# Side-chain swaps in a nanobody directed at a bacterial SMI1/KNR4 family protein

Target, a bacterial SMI1/KNR4 family protein (possibly a single domain of it): MRVLEKVFNLRKFDLNDDVLVRVSDYFDEKSKDYNGFTLDEEEIRPLCNFVAQIESVDLASSSYVCTYGYEITNSKGEKSIYADALWIDTMLPISKIEELIEENGVVEPSYISCVGHSDEYGNGKVWIIDHEENNPYIIEMIDRDKINQMIILYWD

Starting nanobody (VHH): QVQLQESGGGLVQAGGSLRLSCTTSGLRLLKWTISWFRQAPGEEREFVGAISVLRGTTDYADSVKGRFTISRDNAKNTFYLQMNSLKTEDTAVYYCAAQLRFLPPTVENIHYWGQGTQVTVSS

The predicted pose of the binder on its target:
């Protein structure tokens, strides 16, 4: 089920907001032709393995794809949710994240830091799109300290 | 609240130099490309140049290549347009602009505009 398609048909986010989707939801096979990540398809499996490894090592962790919060339409009329970053809520230090990136053969990110790094911080809201069965719902993350401690990985 | 504010415009003689500044606030800069556009009287806004905030790489319109340089200060929230070897045809209102980094640098893709600063190049 294309959960993001349902949300974006009903809602428009501010472009300065960050709109997070669980990695497992974004890369779900049923969303394959609707969700478009900046990495090529053969590079997505290592990325998903990396996320699964984080979750196995840090059971309290949560990993998200950070989308731009809106649907784009190409010249052929095809719609997609483009993304180029992960946000990871984890107790693991960045050095361990870098080890896991290499271990899983993930394309090296162009940027890794905490979300709250001063030169990267904005004033936009942070939303999580989640679901119960096939019914989407939207949560605002309001704890700025927790948000700022998350790890962002970005690929250009 | 996102704001882009230009400064540094003015009157300068042909062959001279001028540096424009754009101070940004409220943006997560990794998400955005900062660009400069200009609009001469009776014309549409045209692209001047852009800087990829993350990579620091720049791109310029052919008409200004070699004469104009975009840079970012160490505080990382102010961007400069250094304009050298100015010509009378460079006379325009110059706009700082922000666009999502994955989009082409066209007027239609700009999400935030500054208010503009006048540059007048006299002969």
């Amino acid at each position: 089920m294309r959960v993001l398609e349902k949300v974006f048909n009903l809602r428009k986010f501010d472009l300065n907001d960050d709109v997070l989707v669980r990695v497992s939801d974004y890369f779900d096979e049923k969303s394959k032709d609707y969700n478009g990540f900046t990495l090529d398809e053969e590079e997505i499996r290592p990325l998903c393995n990396f996320v699964a490894q984080i979750e196995s090592v840090d059971l309290a962790s949560s990993s998200y794809v950070c989308t731009y919060g809106y649907e784009i339409t190409n010249s052929k009329g095809e719609k997609s949710i483009y993304a180029d970053a992960l946000w990871i809520d984890t107790m693991l230090p960045i050095s361990k994240i870098e080890e896991l990136i290499e271990e899983n053969g993930v394309v090296e990110p162009s940027y890794i830091s905490c979300v709250g790094h001063s030169d990267e911080y904005g004033n936009g809201k942070v939303w999580i799109i989640d679901h119960e069965e096939n019914n989407p719902y939207i949560i605002e993350m309001i704890d700025r300290d927790k948000i700022n401690q998350m790890i962002i990985l970005y690929w250009d | 609240q996102v704001q882009l504010q230009e400064s540094g415009g003015g009157l300068v003689q042909a062959g001279g130099s001028l540096r424009l500044s754009c101070t940004t606030s409220g943006l997560r800069l990794l998400k955005w490309t900062i660009s400069w556009f200009r609009q001469a009287p009776g014309e549409e806004r045209e692209f001047v140049g852009a800087i990829s905030v993350l990579r620091g790489t720049t791109d310029y319109a052919d008409s200004v290549k070699g004469r104009f340089t975009i840079s970012r200060d160490n505080a990382k929230n102010t961007f400069y347009l250094q304009m050298n070897s100015l010509k009378t045809e460079d006379t325009a209102v110059y706009y700082c602009a922000a666009q999502l980094r994955f989009l082409p640098p066209t007027v239609e893709n700009i999400h935030y505009w500054g208010q503009g600063t006048q540059v007048t190049v006299s002969s």

The site combines aromatic and acidic surfaces. The binder's first complementarity-determining region (CDR1) lies against target Leu15 to Asp18, CDR2 meets target Tyr111, Tyr154 and Asp156, and CDR3 covers target Tyr68, Tyr70, Tyr82 and Asp84. Residues are numbered sequentially along each chain, not by an antibody scheme.

Each design is made from, and compared with, the best one so far, called the reference. All structures and outcomes are computed, and none is confirmed by experiment.

## 1. V107A

Against the reference, here the starting nanobody, V107A is predicted to bind worse. Neither valine nor the smaller alanine at this CDR3 position keeps a steady contact with the target, so the contacts do not explain the loss. The swap is not retained.

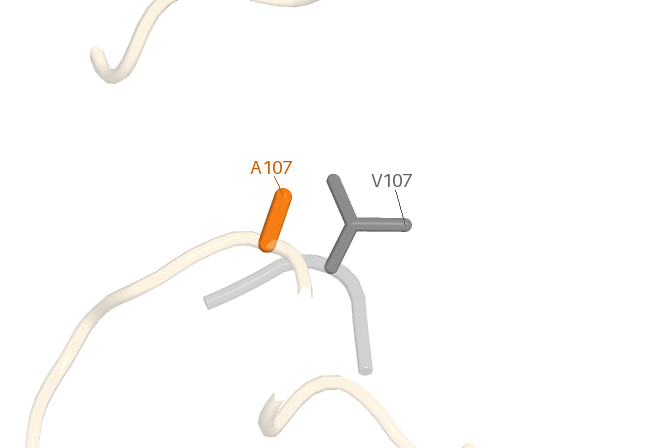
V107A is shown with the old side chain gray and the new one orange; target residues, blue in close-ups, are too distant to be drawn here. Each close-up shows one of several predicted models, with close polar atoms joined by dashes; the description keeps to bonds found in a majority of the models.

## 2. L30R+H111Y

For the binder carrying L30R+H111Y, the computed association is strongly disfavored relative to the reference. In the reference, CDR1 Leu30 rests against target Tyr111, and CDR3 His111 against target Leu15. With a charged side chain at the first position and a larger ring at the second, the binder cannot be placed reliably. Either swap could be responsible, and both are dropped.

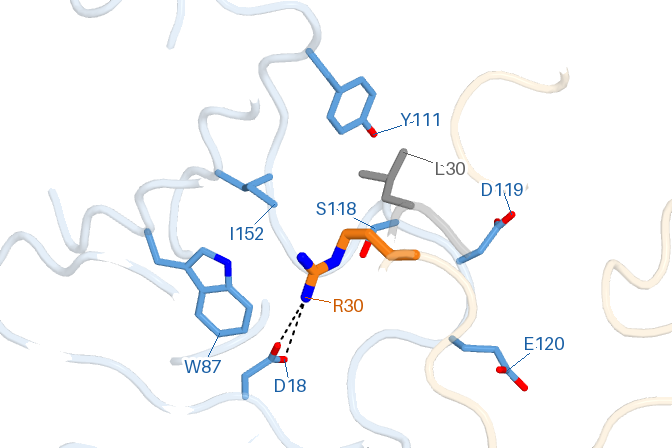
L30R is shown with target residues including Trp87, Tyr111, Asp119 and Glu120.

## 3. R101F

In the presence of R101F, modelled binding appears greatly diminished. Arg101 in CDR3 forms a salt bridge with target Asp84 and lies against target Tyr154, to which it also hydrogen-bonds. Phenylalanine offers neither charge nor a hydrogen-bond donor, which probably explains why no dependable binding mode emerges. The binder keeps Arg101.

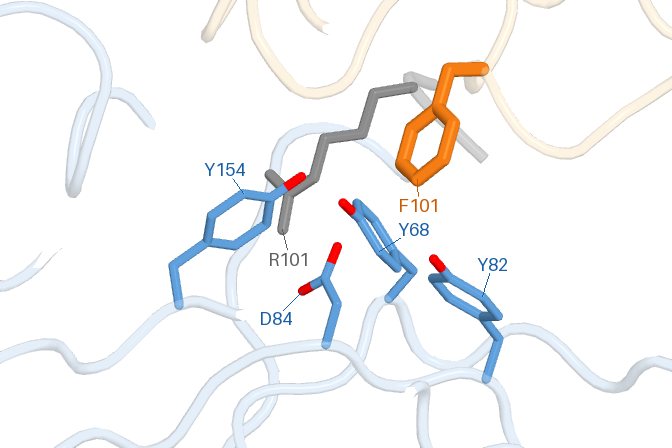
R101F is shown among target Tyr68, Tyr82, Asp84 and Tyr154.

## 4. L30K+F102L

If L30K+F102L is applied, binding is expected to fall sharply below that of the reference. CDR1 Leu30 touches target Tyr111, while CDR3 Phe102 nestles among target Tyr68, Tyr70, Ile72 and Tyr82. The variant's position on the target is uncertain. Adding charge at a nonpolar contact and removing a ring from an aromatic cluster are both plausible causes, and neither swap is kept.

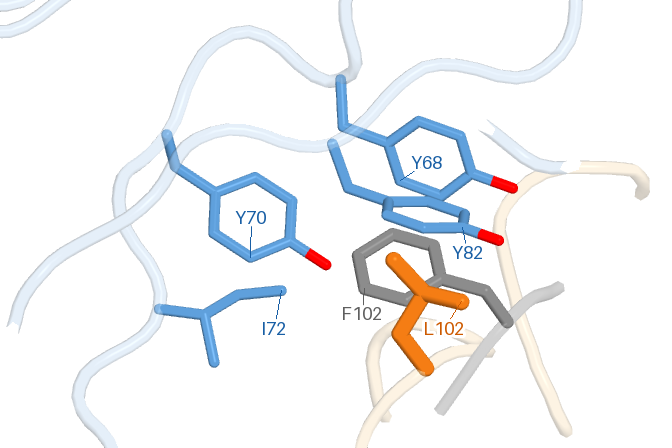
F102L is shown with target Tyr68, Tyr70, Ile72 and Tyr82.

## 5. S52R

Compared with the reference, S52R gives far worse predicted binding. Ser52 in CDR2 has no persistent target contact, yet arginine here leaves the complex poorly defined. No lost contact accounts for this, although a long side chain might crowd the neighboring loops. Serine stays.

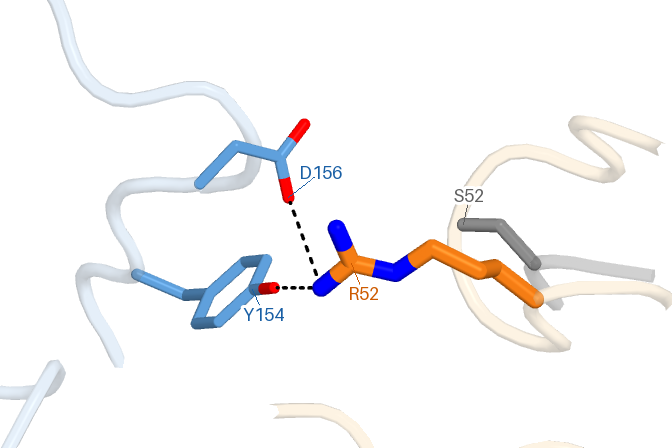
S52R is shown near target Tyr154 and Asp156.

## 6. R101M

For the binder carrying R101M, association is predicted to be much less favorable than for the reference. Methionine is long and flexible like CDR3 Arg101, but cannot replace its salt bridge to target Asp84 or donate a hydrogen bond to target Tyr154. As with phenylalanine, no reliable complex results, suggesting that nonpolar bulk is insufficient here. The swap is discarded.

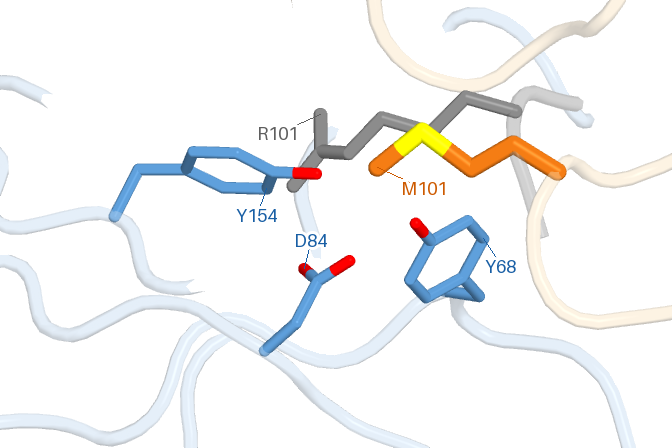
R101M is shown with target Tyr68, Asp84 and Tyr154.

## 7. R28K+F102M

With R28K+F102M present, computed binding appears much weaker. CDR1 Arg28 pairs with target Asp18 and leans on target Trp87, and lysine preserves its charge but not its flat guanidinium group. Methionine removes the ring that CDR3 Phe102 presents to the target's tyrosine cluster. The binder has no well-defined placement, and the reference stands. Both designs lacking binder Phe102 fare badly, but each includes a second swap.

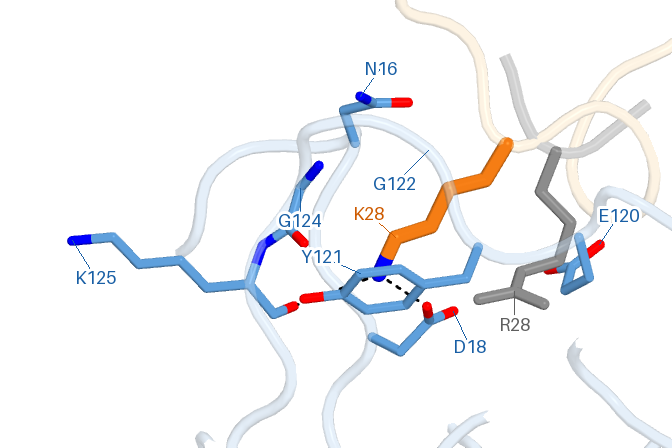
R28K is shown with target residues including Asn16, Asp18, Glu120 and Tyr121.

## 8. R28N+L29V

If R28N+L29V is applied, predicted binding goes up. In CDR1, Asn28 gives up the arginine's salt bridge and its contact with target Trp87. It instead hydrogen-bonds to target Asp18 and fits against target Asn16, with hydrogen bonds involving the backbone of each partner. Binder Val29, like the leucine before it, only grazes target Glu120. Elsewhere, binder Trp32 gains a hydrogen bond to target Asn16, and binder Phe102 loses touch with target Ile72.

The contacts suggest that a short amide suits this target loop, although the swaps are not tested separately. Both enter the new reference.

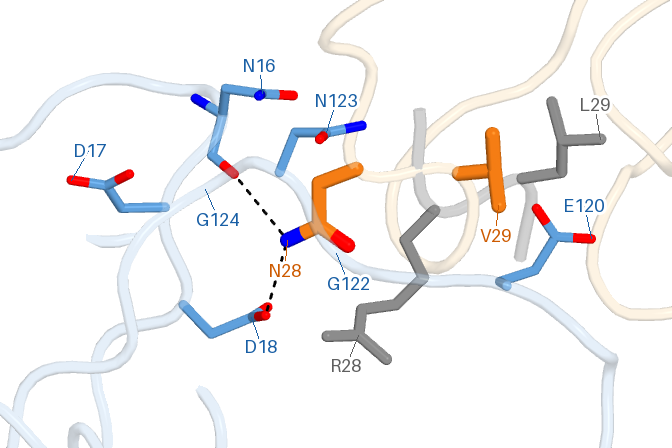
R28N+L29V is shown with target residues including Asn16, Asp17, Asp18 and Glu120.

## 9. L27Y+K31F

Set against the new reference, L27Y+K31F is computed to bind far worse. Within CDR1, Leu27 only skims target Asn16, Tyr121 and Asn123, whereas Lys31 donates hydrogen bonds to the backbone of target Leu15 and Asp17 and lies along target Tyr68. The variant cannot be positioned with confidence. Loss of the lysine's donor group is a likely cause, though the added tyrosine may contribute. Neither swap is carried forward.

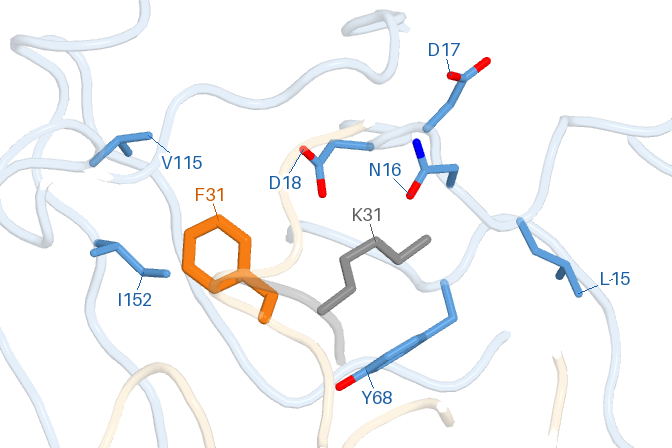
K31F is laid onto the reference pose, near target Leu15, Asp17, Asp18 and Tyr68.

## 10. K31R+W32F

In the presence of K31R+W32F, modelled binding appears enhanced. CDR1 Arg31 keeps the lysine's contacts and adds a hydrogen bond to the backbone of target Tyr68. It also lies along target Asn16 to Asp18 and forms a salt bridge with that aspartate. Binder Phe32 rests on target Asn16, giving up the tryptophan's hydrogen bond there and its contact with target Leu15. Binder Leu54 picks up target Ile152.

A guanidinium group can donate hydrogen bonds in several directions, which plausibly suits these backbone carbonyls, but the gain belongs to the pair. This design becomes the reference.

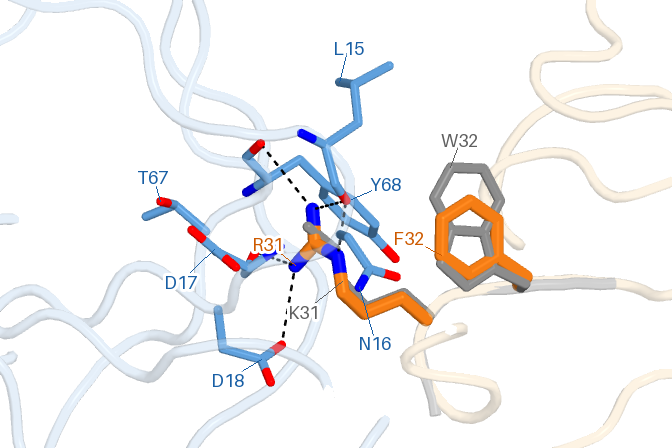
K31R+W32F is shown with target Leu15 to Asp18, Thr67 and Tyr68.

## 11. R31F

If R31F is introduced, binding is predicted to drop steeply. Phenylalanine cannot reproduce the hydrogen bonds from CDR1 Arg31 to the target backbone or its salt bridge with target Asp18, and no trustworthy arrangement of the complex is found. This single swap ties the loss to binder position 31, probably through those polar contacts. Arginine is retained.

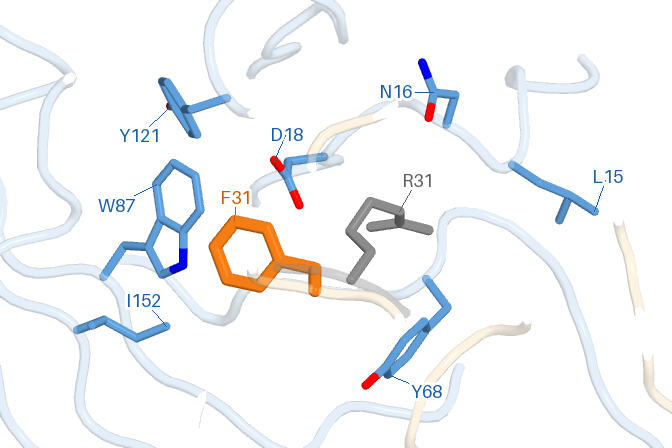
R31F is overlaid on the reference pose, with target residues including Leu15, Asn16, Asp18 and Tyr68.

## 12. L30G

Relative to the reference, L30G gives better predicted binding. By this stage, CDR1 Leu30 merely brushes target Val115. Gly30 forms a backbone-to-backbone hydrogen bond with target Glu120, and its backbone also bonds to target Tyr121. Binder Val29 likewise pairs its backbone with that of target Glu120, and binder Asn28 settles against target Tyr121. In CDR2, Leu54 exchanges target Ile152 for Glu120, while Arg55 loses its packing against target Tyr154 and Asp156.

Glycine's small size and conformational freedom probably let CDR1 approach this target loop more closely. The swap joins the reference.

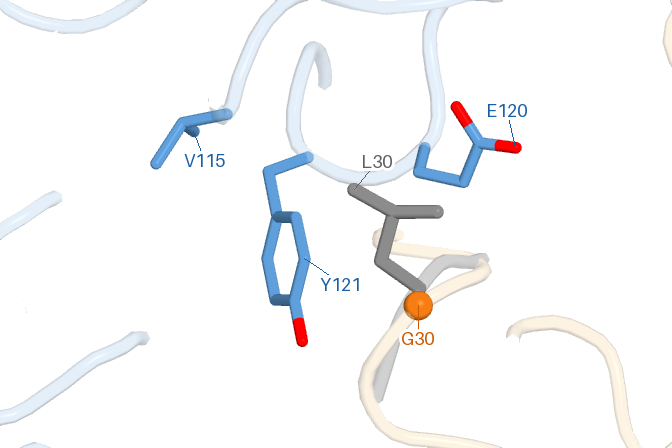
L30G is shown with target Val115, Glu120 and Tyr121.

## 13. R31F+Y112S

For the binder carrying R31F+Y112S, modelled association is heavily disfavored relative to the reference. The hydrogen bonds of CDR1 Arg31 now extend to the backbone of target Thr67, whereas CDR3 Tyr112 makes only glancing contact with target Asp14 to Asn16. The variant's binding mode is unresolved. R31F alone has the same effect in design 11, so little can be inferred about the serine. Both swaps are dropped.

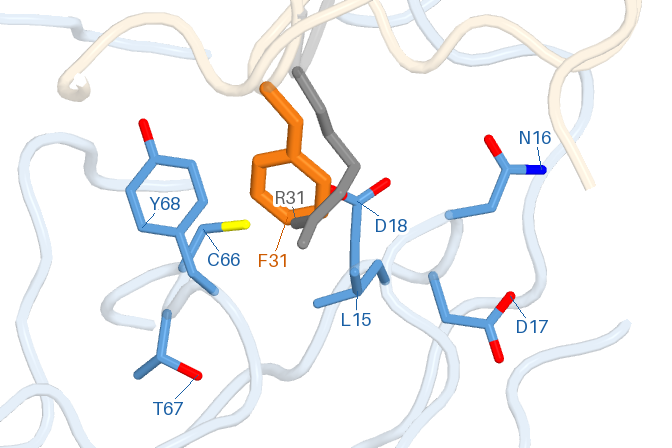
R31F is placed on the reference pose, beside target Leu15 to Asp18 and Cys66 to Tyr68.

## 14. F32M+H111F

In the presence of F32M+H111F, predicted binding appears diminished. CDR1 Phe32 sits against target Asn16, but methionine hardly reaches it or target Leu15. In CDR3, Phe111 keeps the histidine's contact with target Leu15 and adds target Tyr70. Binder Arg55 and Leu103 gain packing against target Tyr154 and Tyr70, respectively, and binder Tyr112 hydrogen-bonds to target Asp14. However, binder Arg31 no longer packs against target Asp17, nor binder Leu54 against target Glu120.

A looser fit around CDR1 may outweigh the added contacts, though the swaps cannot be separated. The reference is unchanged.

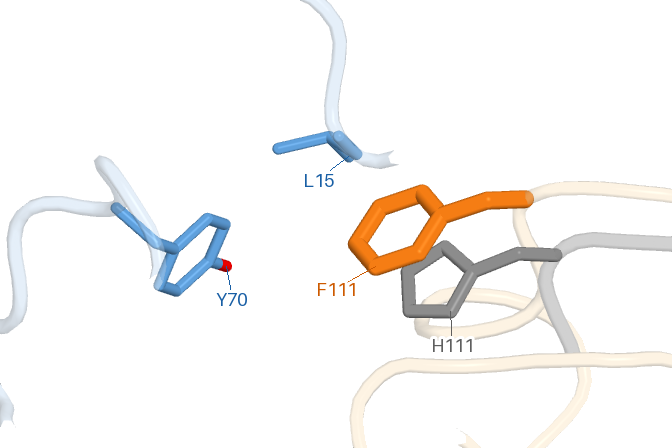
H111F is shown with target Leu15 and Tyr70.

## 15. R31T+Y112I

If R31T+Y112I is applied, computed binding falls a long way. Threonine is polar but uncharged, and probably too short to span target Leu15, Asp18 and Tyr68 as CDR1 Arg31 does. Isoleucine replaces CDR3 Tyr112, which has only marginal contacts. No reliable pose is obtained, consistent with a need for a long basic residue at binder position 31, although the isoleucine may share the blame. Neither swap is kept.

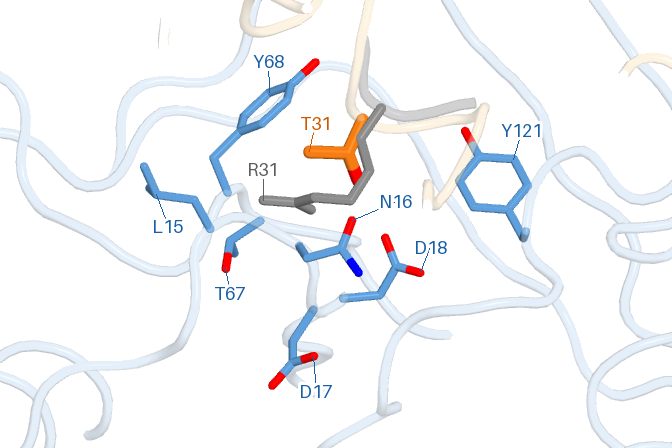
R31T is laid onto the reference pose, with target Leu15 to Asp18, Thr67, Tyr68 and Tyr121.

## 16. G30L+Y112E

Against the reference, G30L+Y112E is predicted to bind far worse. The restored CDR1 leucine touches target Tyr121 but lacks the glycine's backbone hydrogen bonds, and CDR3 Glu112 loses even the tyrosine's light contacts. Binder Asn28, Leu54 and Arg55 also part from target Gly124, Glu120 and Ser110, respectively.

The direction agrees with design 12. The loss is larger than that earlier gain, so a negative charge near target Asp14 may add a penalty. The reference stands.

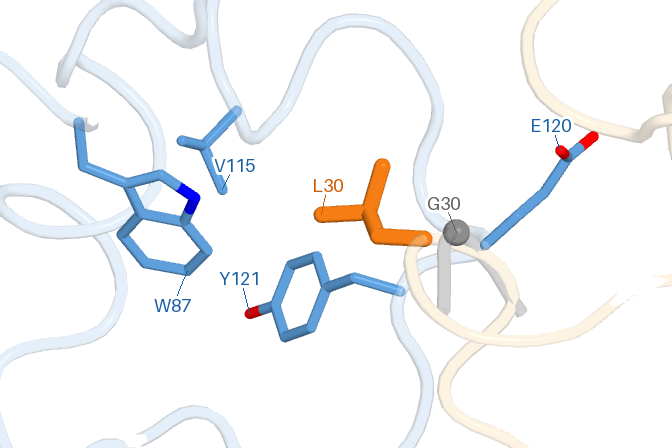
G30L is shown with target Trp87, Val115, Glu120 and Tyr121.

## 17. L54V

For the binder carrying L54V, predicted association is strongly disfavored relative to the reference. CDR2 Leu54 spans target Tyr111, Glu120 and Tyr154, while valine reaches only the last. Binder Asn28 loses target Tyr121, and binder Arg55 shifts its packing from target Ser110 to Asp156. Since leucine and valine are both hydrophobic, reach and shape seem to be what matter. Leucine stays.

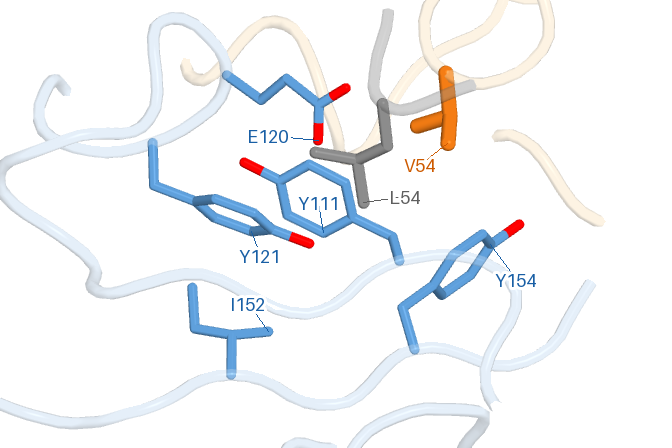
L54V is shown with target Tyr111, Glu120, Tyr121, Ile152 and Tyr154.

## Final design

The best binder is design 12, which carries R28N+L29V+L30G+K31R+W32F and is predicted to bind far better than the starting nanobody.

Final sequence: QVQLQESGGGLVQAGGSLRLSCTTSGLNVGRFTISWFRQAPGEEREFVGAISVLRGTTDYADSVKGRFTISRDNAKNTFYLQMNSLKTEDTAVYYCAAQLRFLPPTVENIHYWGQGTQVTVSS

Its interface is modelled with confidence. All retained swaps lie in CDR1, which now links target Leu15 to Asp18 with the target loop from Glu120 to Gly124. Binder framework residue Arg72 also forms a salt bridge with target Glu120.

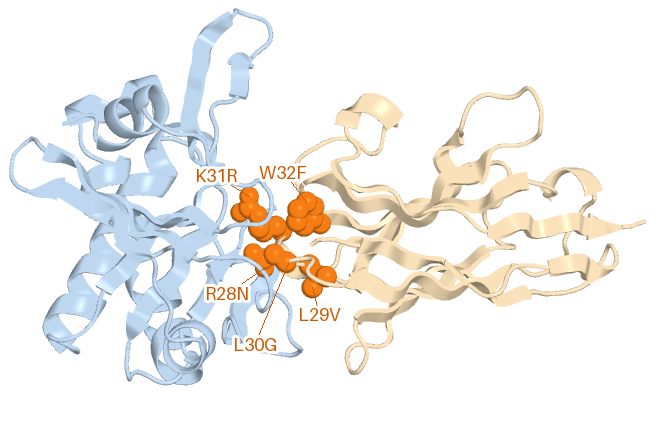
The final complex is shown with the target pale blue, the binder pale orange and the side chains that differ from the start as orange spheres.

## What this target wants from a binder

The predictions favor a CDR1 that hydrogen-bonds closely to the target backbone. Binder position 31 calls for a long, positively charged donor beside target Asp18, with arginine in the best design. Glycine is favored at binder position 30, where the main chain meets target Glu120 and Tyr121. Binder Asn28, Val29 and Phe32 suit this arrangement, although each is supported only as part of a pair.

Elsewhere in the binder, the predictions favor leucine's hydrophobic reach at position 54, arginine at 101 opposite target Asp84 and, less certainly, an aromatic ring at 102 among the target's tyrosines. They disfavor uncharged replacements at 31 or 101, a return to bulk at 30, shortening at 54 and arginine at 52. Binder positions without steady target contacts are not necessarily free to vary, since even trimming Val107 to alanine lowers predicted binding.